Biochemist: The target is a bacterial GFA family protein: MDNACSQDVILTGGCQCGAVRYALTMAPQNVHYCHCRMCQKAVGNVFASLAPVKKAALRWVKGKPGIYESSNVAQRGFCPACGTPLTFAYKASEWISVTLGSLDDPSAVRPERHYGVESQVPWLAIDDDLPRSRTDESQSPYLRGLVIHQHPDRSDA

The starting binder is a 65-residue minibinder: GKEEEEKLFEEFYEKVEKEYKKKSEEELYKIANEFADKLIELGMTPFHASAILMVLLLRVEKENQ

What is the site like?

Structural biologist: Target strands present Tyr90 and Tyr115, a helix presents Tyr142 and Leu143, and loops supply Val73 and Lys91 to Glu94. The binder's third helix makes most of the contacts. All structures and binding effects here are computed, not measured.

Biochemist: How do the binder's third-helix substitutions phenylalanine 47 to isoleucine, histidine 48 to glutamine and alanine 51 to histidine affect binding?

Structural biologist: Predicted binding suffers badly. Phe47 lies against target His32, Phe88, Tyr90 and Tyr115, His48 hydrogen-bonds to target Thr135, and Ala51 meets Tyr90. The variant has no reliable placement, so no single culprit emerges.

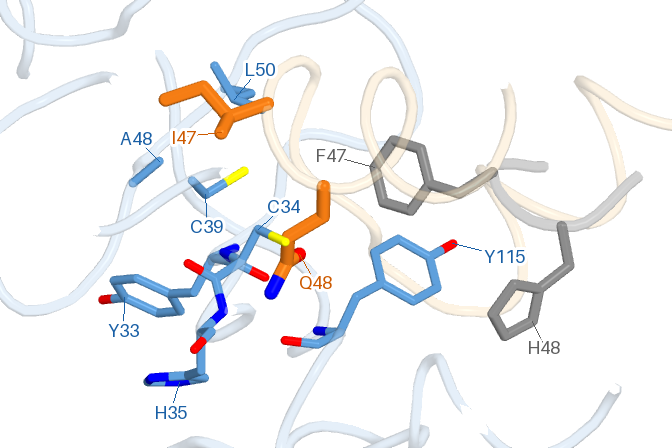
Phenylalanine 47 to isoleucine and histidine 48 to glutamine, overlaid on the earlier pose near target His35 and Tyr115, with old side chains gray, new ones orange and target residues blue. The close-ups each come from a single predicted structure, whose polar contacts are dashed; the text goes by what most predictions agree on, which may be fewer bonds.

Biochemist: Do glutamate 6 to aspartate, phenylalanine 47 to tyrosine and leucine 58 to alanine sacrifice strength?

Structural biologist: Yes, heavily, in the prediction. Glu6, in the first helix, touches target Tyr142, and Leu58, in the third, touches target Asn72. Both shorten while residue 47 gains a hydroxyl, and docking becomes uncertain.

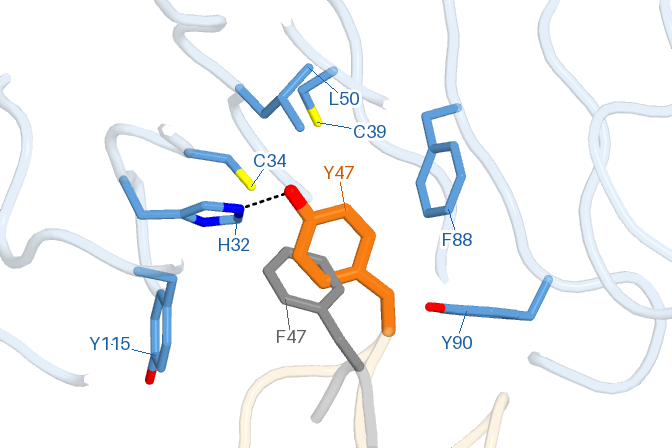
Phenylalanine 47 to tyrosine, near target His32, Phe88 and Tyr90.

Biochemist: A colleague thinks serine 50 to aspartate with methionine 54 to serine binds more poorly. Is that true?

Structural biologist: No, it is predicted to bind more strongly, and becomes the parent sequence. These third-helix positions keep their contacts with target Tyr90 and Val73. Asp50 adds a hydrogen bond to target Ser93, which may outweigh those lost by binder Phe47 and His48.

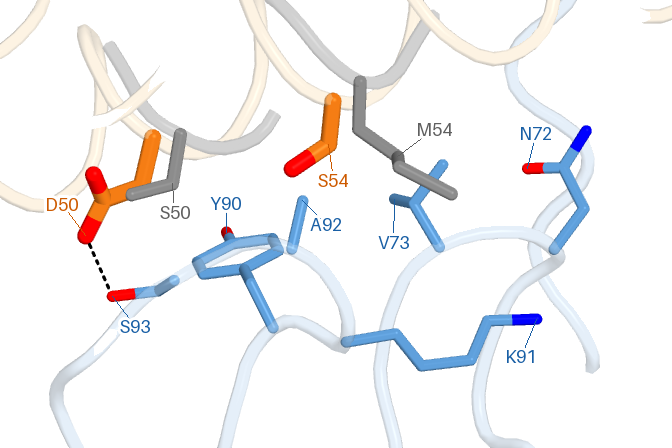
Serine 50 to aspartate and methionine 54 to serine, near target Val73, Tyr90 and Ser93.

Biochemist: Are tyrosine 29 to phenylalanine and arginine 59 to isoleucine likely to be harmful?

Structural biologist: Yes, likely very harmful, with no dependable pose. Tyr29, in the second helix, rests on target Lys91 and Ala92, while Arg59, in the third, hydrogen-bonds to target Arg144's backbone. Both replacements remove polar groups, and either could matter.

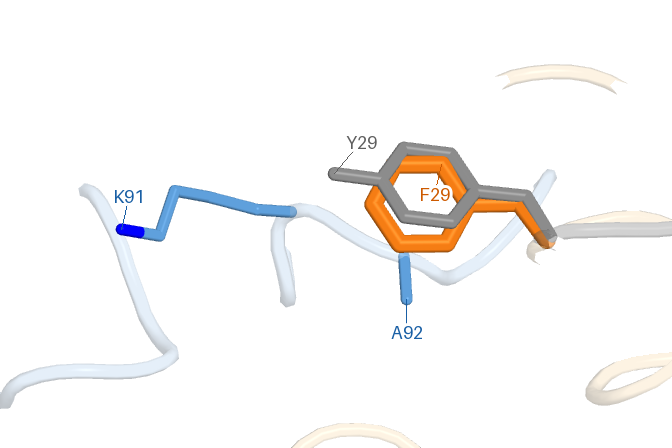
Tyrosine 29 to phenylalanine, overlaid on the earlier pose beside target Lys91 and Ala92.

Biochemist: Does alanine 51 to leucine tighten or loosen the complex?

Structural biologist: It tightens the modelled complex and joins the parent sequence. Alanine reaches only target Tyr90, whereas leucine also reaches Glu137, Leu143 and Leu146, probably filling a largely hydrophobic gap.

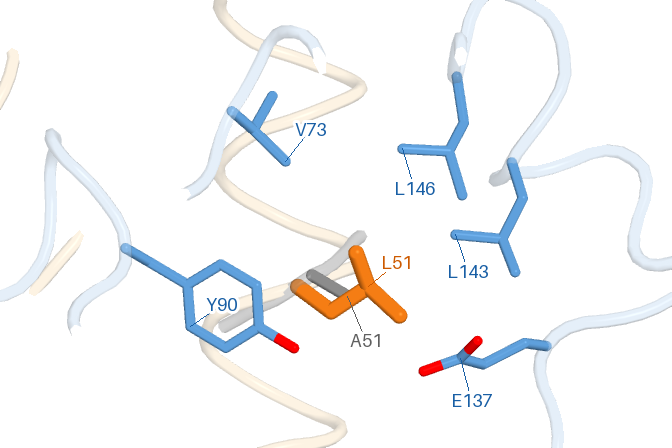
Alanine 51 to leucine, among target Tyr90, Leu143 and Leu146.

Biochemist: Good or bad: phenylalanine 9 to leucine, phenylalanine 47 to methionine and leucine 56 to valine?

Structural biologist: Very bad, by prediction. Phe9, in the first helix, and Leu56, in the third, both contact target Tyr142, and Phe47 contacts target Phe88 and Tyr90. Reshaping all three leaves no settled pose.

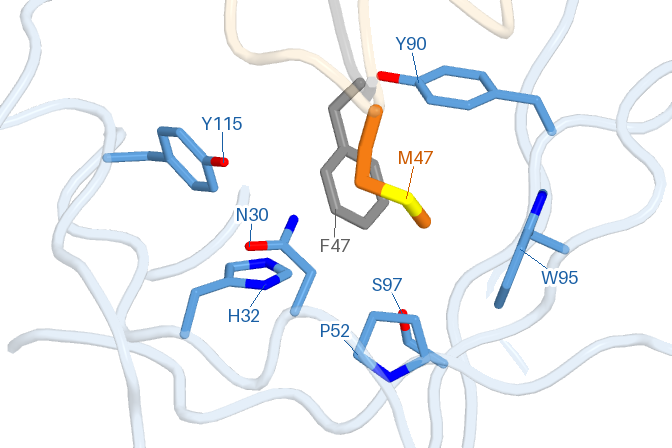
Phenylalanine 47 to methionine, near target His32, Tyr90 and Tyr115.

Biochemist: How would you characterise isoleucine 52 to leucine?

Structural biologist: Strongly unfavourable for computed binding. Ile52, in the third helix, nestles against target Tyr142 and Leu143. Moving its branch point leaves no credible complex, a severity the contacts don't explain.

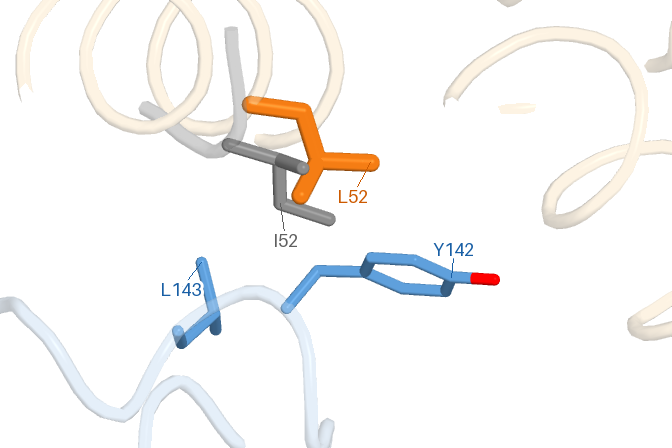
Isoleucine 52 to leucine, beside target Tyr142 and Leu143.

Biochemist: Do threonine 45 to glutamine, histidine 48 to tryptophan and leucine 51 to phenylalanine cost strength?

Structural biologist: Yes, much predicted strength is lost. In the loop before the third helix, Thr45 rests on target Tyr115, which glutamine only grazes. Trp48 gains target Ser138, but Phe51 loses target Glu137, and binder Glu6 leaves Tyr142. The added bulk may shift the binder.

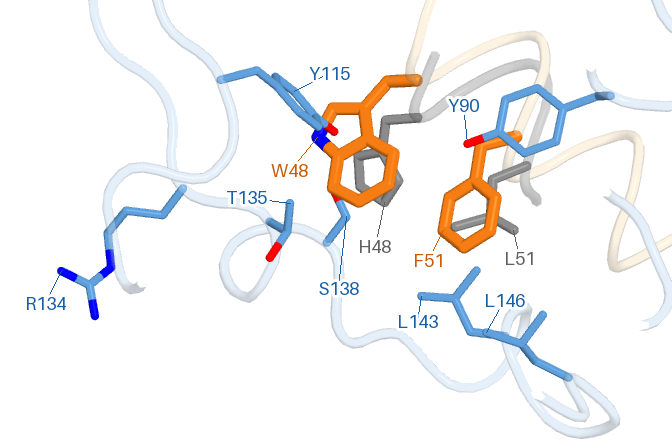
Leucine 51 to phenylalanine and histidine 48 to tryptophan, near target Tyr90, Ser138 and Leu143.

Biochemist: Is my colleague right that proline 46 to alanine with leucine 57 to phenylalanine weakens binding?

Structural biologist: Yes, greatly, according to the model, which cannot place it reliably. Pro46 only brushes target Asn30 and Tyr115, and Leu57 target Ala92. Such light contacts explain little; the third helix's own packing may be disturbed.

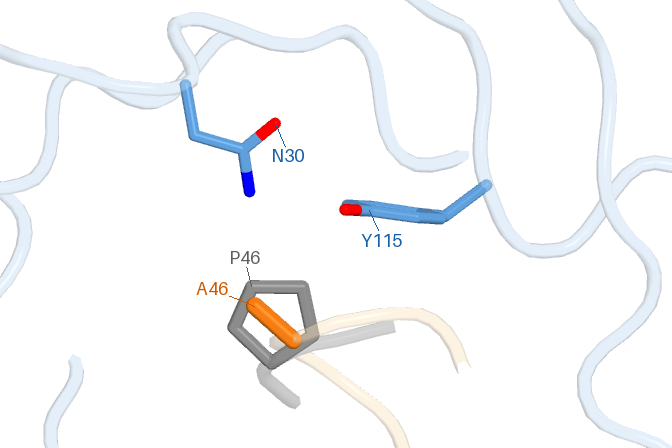
Proline 46 to alanine, near target Asn30 and Tyr115.

Biochemist: Would leucine 51 to valine with leucine 58 to phenylalanine do harm?

Structural biologist: Likely severe harm, and the pose is unresolved. Valine may fall short of target Leu143 and Leu146, which Leu51 reaches, while phenylalanine may crowd target Asn72 and Val73, where Leu58 sits.

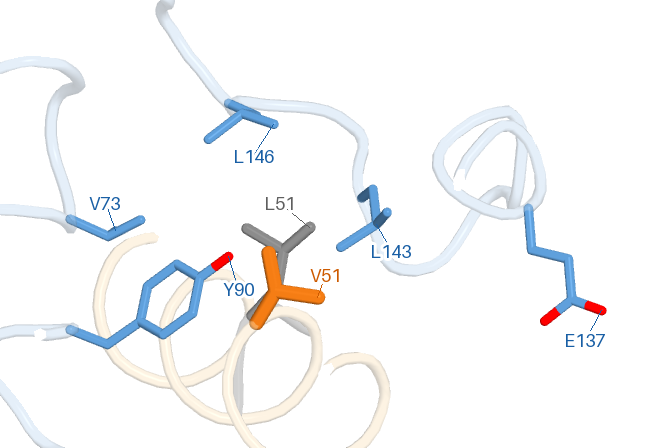
Leucine 51 to valine, near target Tyr90, Leu143 and Leu146.

Biochemist: Do threonine 45 to aspartate and phenylalanine 47 to glutamine tighten or loosen things?

Structural biologist: They tighten the computed complex, and both enter the parent sequence. Asp45 stays on target Tyr115, and residue 47 moves there from target Phe88 and Tyr90. Nearby target Arg113 plausibly suits the new negative charge, though neither substitution is isolated.

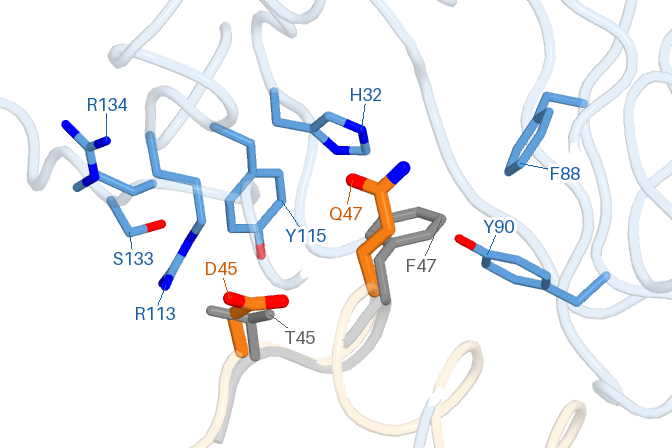
Threonine 45 to aspartate and phenylalanine 47 to glutamine, near target Arg113 and Tyr115.

Biochemist: Good or bad: phenylalanine 9 to leucine, leucine 42 to alanine and isoleucine 52 to leucine?

Structural biologist: Neither, by prediction, so the parent sequence stays. Leu9 keeps target Tyr142, Leu52 keeps Tyr142 and Leu143, and position 42, in the second helix, makes no lasting target contact. The earlier penalty for Leu52 apparently depends on context.

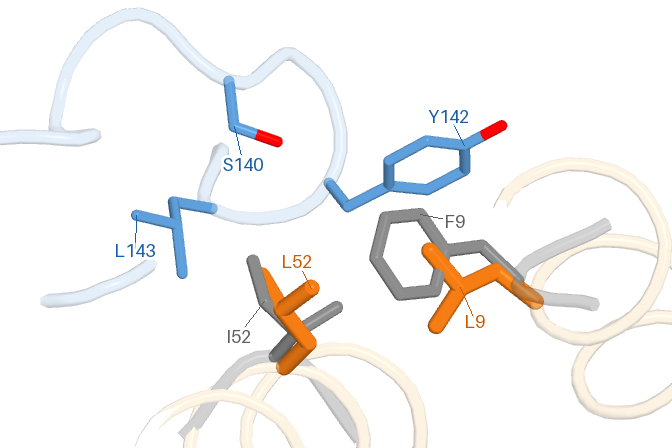
Isoleucine 52 to leucine and phenylalanine 9 to leucine, beside target Tyr142 and Leu143.

Biochemist: What is the effect of phenylalanine 9 to leucine with glutamate 10 to aspartate?

Structural biologist: Neutral: predicted binding is essentially unaltered, and neither is kept. Leucine still contacts target Tyr142, and the shorter acid preserves the first helix's hydrogen bond to it.

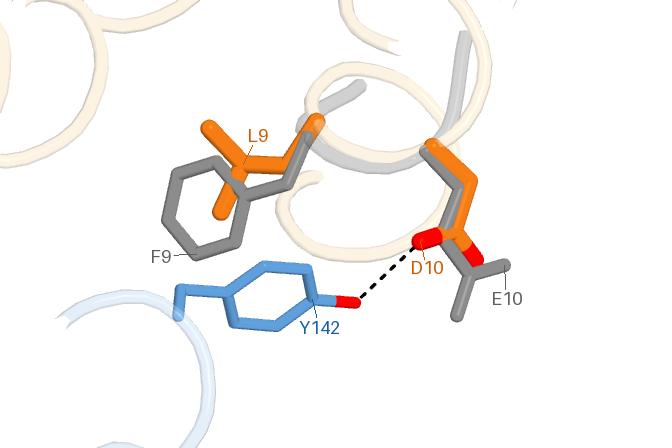
Phenylalanine 9 to leucine and glutamate 10 to aspartate, beside target Tyr142.

Biochemist: Do glutamate 6 to aspartate and serine 54 to tyrosine sacrifice strength?

Structural biologist: Yes, the predicted loss is large. Asp6 retains target Tyr142. Tyr54 extends beyond target Val73 to Tyr90, Ala92 and Ser93, but binder Asn33 loses its hydrogen bond to target Glu94, and binder Tyr29 leaves Lys91. The ring may wedge that loop away.

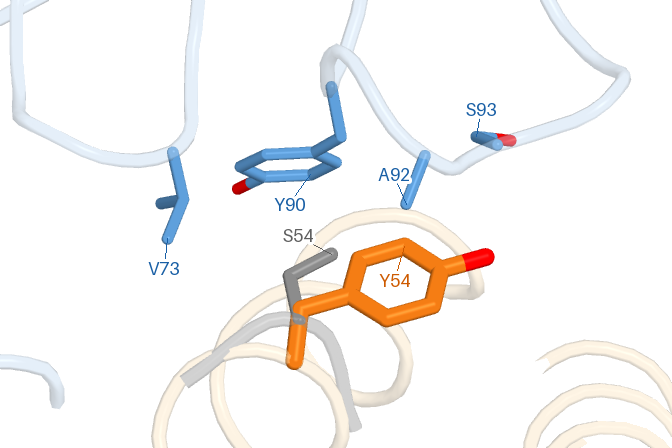
Serine 54 to tyrosine, among target Val73, Tyr90, Ala92 and Ser93.

Biochemist: My colleague expects asparagine 33 to valine to bind more poorly. Your opinion?

Structural biologist: The prediction agrees, by a wide margin. From the second helix, Asn33 hydrogen-bonds to the backbone of target Ala92 and Glu94. Valine's side chain cannot, and it loses steady contact, suggesting that the amide anchors this loop.

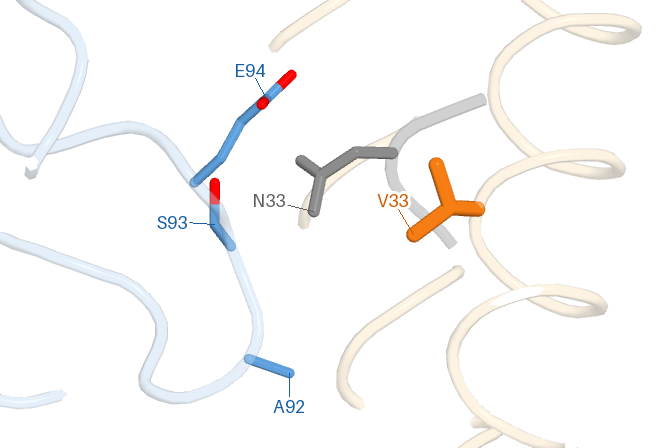
Asparagine 33 to valine, beside target Ala92, Ser93 and Glu94.

Biochemist: Are glutamine 47 to glutamate and isoleucine 52 to valine likely to hurt?

Structural biologist: Yes, likely a great deal. Glu47 keeps target Tyr115 and adds His32, Val52 keeps target Tyr142 and Leu143, and binder Glu10 loses its hydrogen bond to Tyr142. Another charge near binder Asp45, or thinner packing, could be responsible.

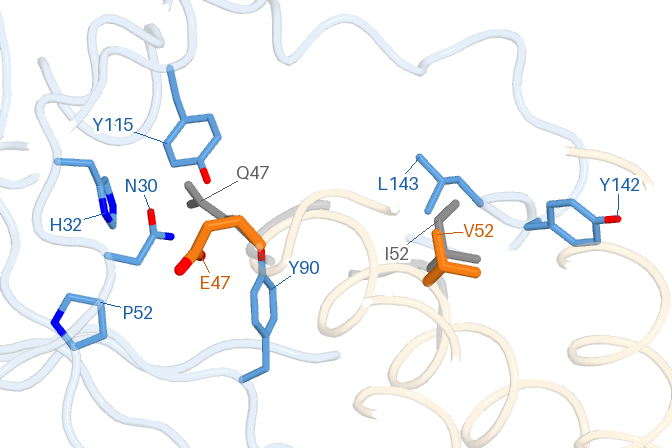
Glutamine 47 to glutamate and isoleucine 52 to valine, near target His32, Tyr115 and Tyr142.

Biochemist: Do phenylalanine 9 to leucine, leucine 53 to isoleucine and leucine 58 to alanine tighten or loosen the complex?

Structural biologist: They tighten it in the model, and all are kept. Leu9 holds target Tyr142, position 53 in the third helix stays off the target, and Ala58 largely withdraws from target Asn72 and Val73. Binder Ser54 gains target Tyr90, but Ile52 loses Leu143 and Glu10 its hydrogen bond, so the contacts don't explain the gain.

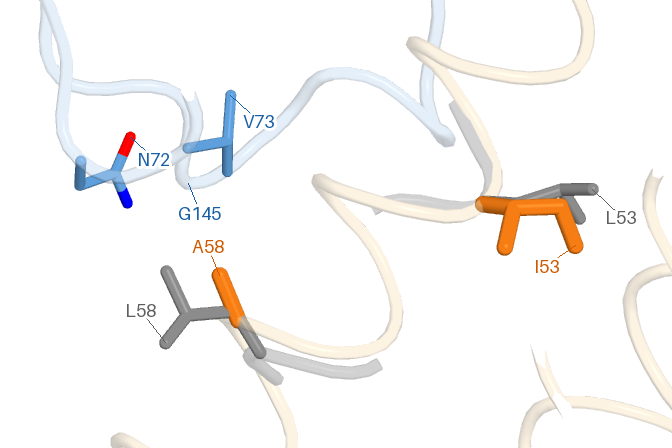
Leucine 58 to alanine and leucine 53 to isoleucine, near target Asn72, Val73 and Gly145.

Biochemist: Which design is best overall?

Structural biologist: That one, predicted to be far better than the start, with a confidently modelled interface: GKEEEEKLLEEFYEKVEKEYKKKSEEELYKIANEFADKLIELGMDPQHADLIISVLLARVEKENQ

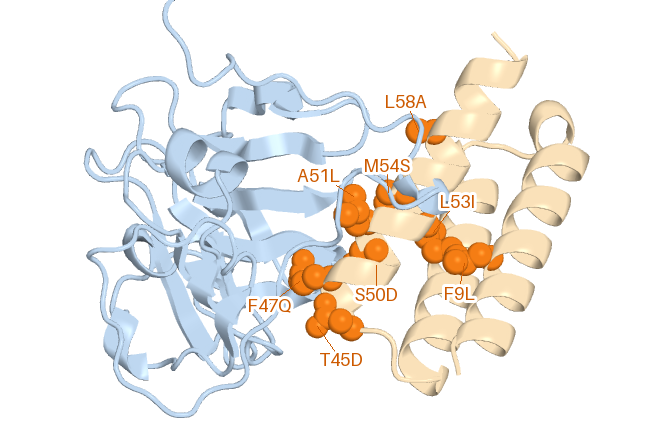
The final complex, with the target pale blue, the binder pale orange and side chains differing from the start as orange spheres.

Biochemist: What does this target want from a binder?

Structural biologist: The predictions favor Asn33 for bonding to the target's loop backbone, and Leu51 for filling the space by target Tyr90 and Leu143. Hydrophobic side chains at binder positions 9, 52, 55 and 56 cover the region of target Tyr142 to Leu146, with isoleucine safest at 52.

Polar groups complete the final model: binder Asp45 forms a salt bridge with target Arg113 and a hydrogen bond to Tyr115, Gln47 rests on Tyr115, Asp50 bonds to target Ser93, and Arg59 to target Pro141's backbone.

The predictions disfavor valine at binder position 33. They also argue against aromatic rings at 51, 54 and 58 and glutamate at 47, though those appear only alongside other substitutions.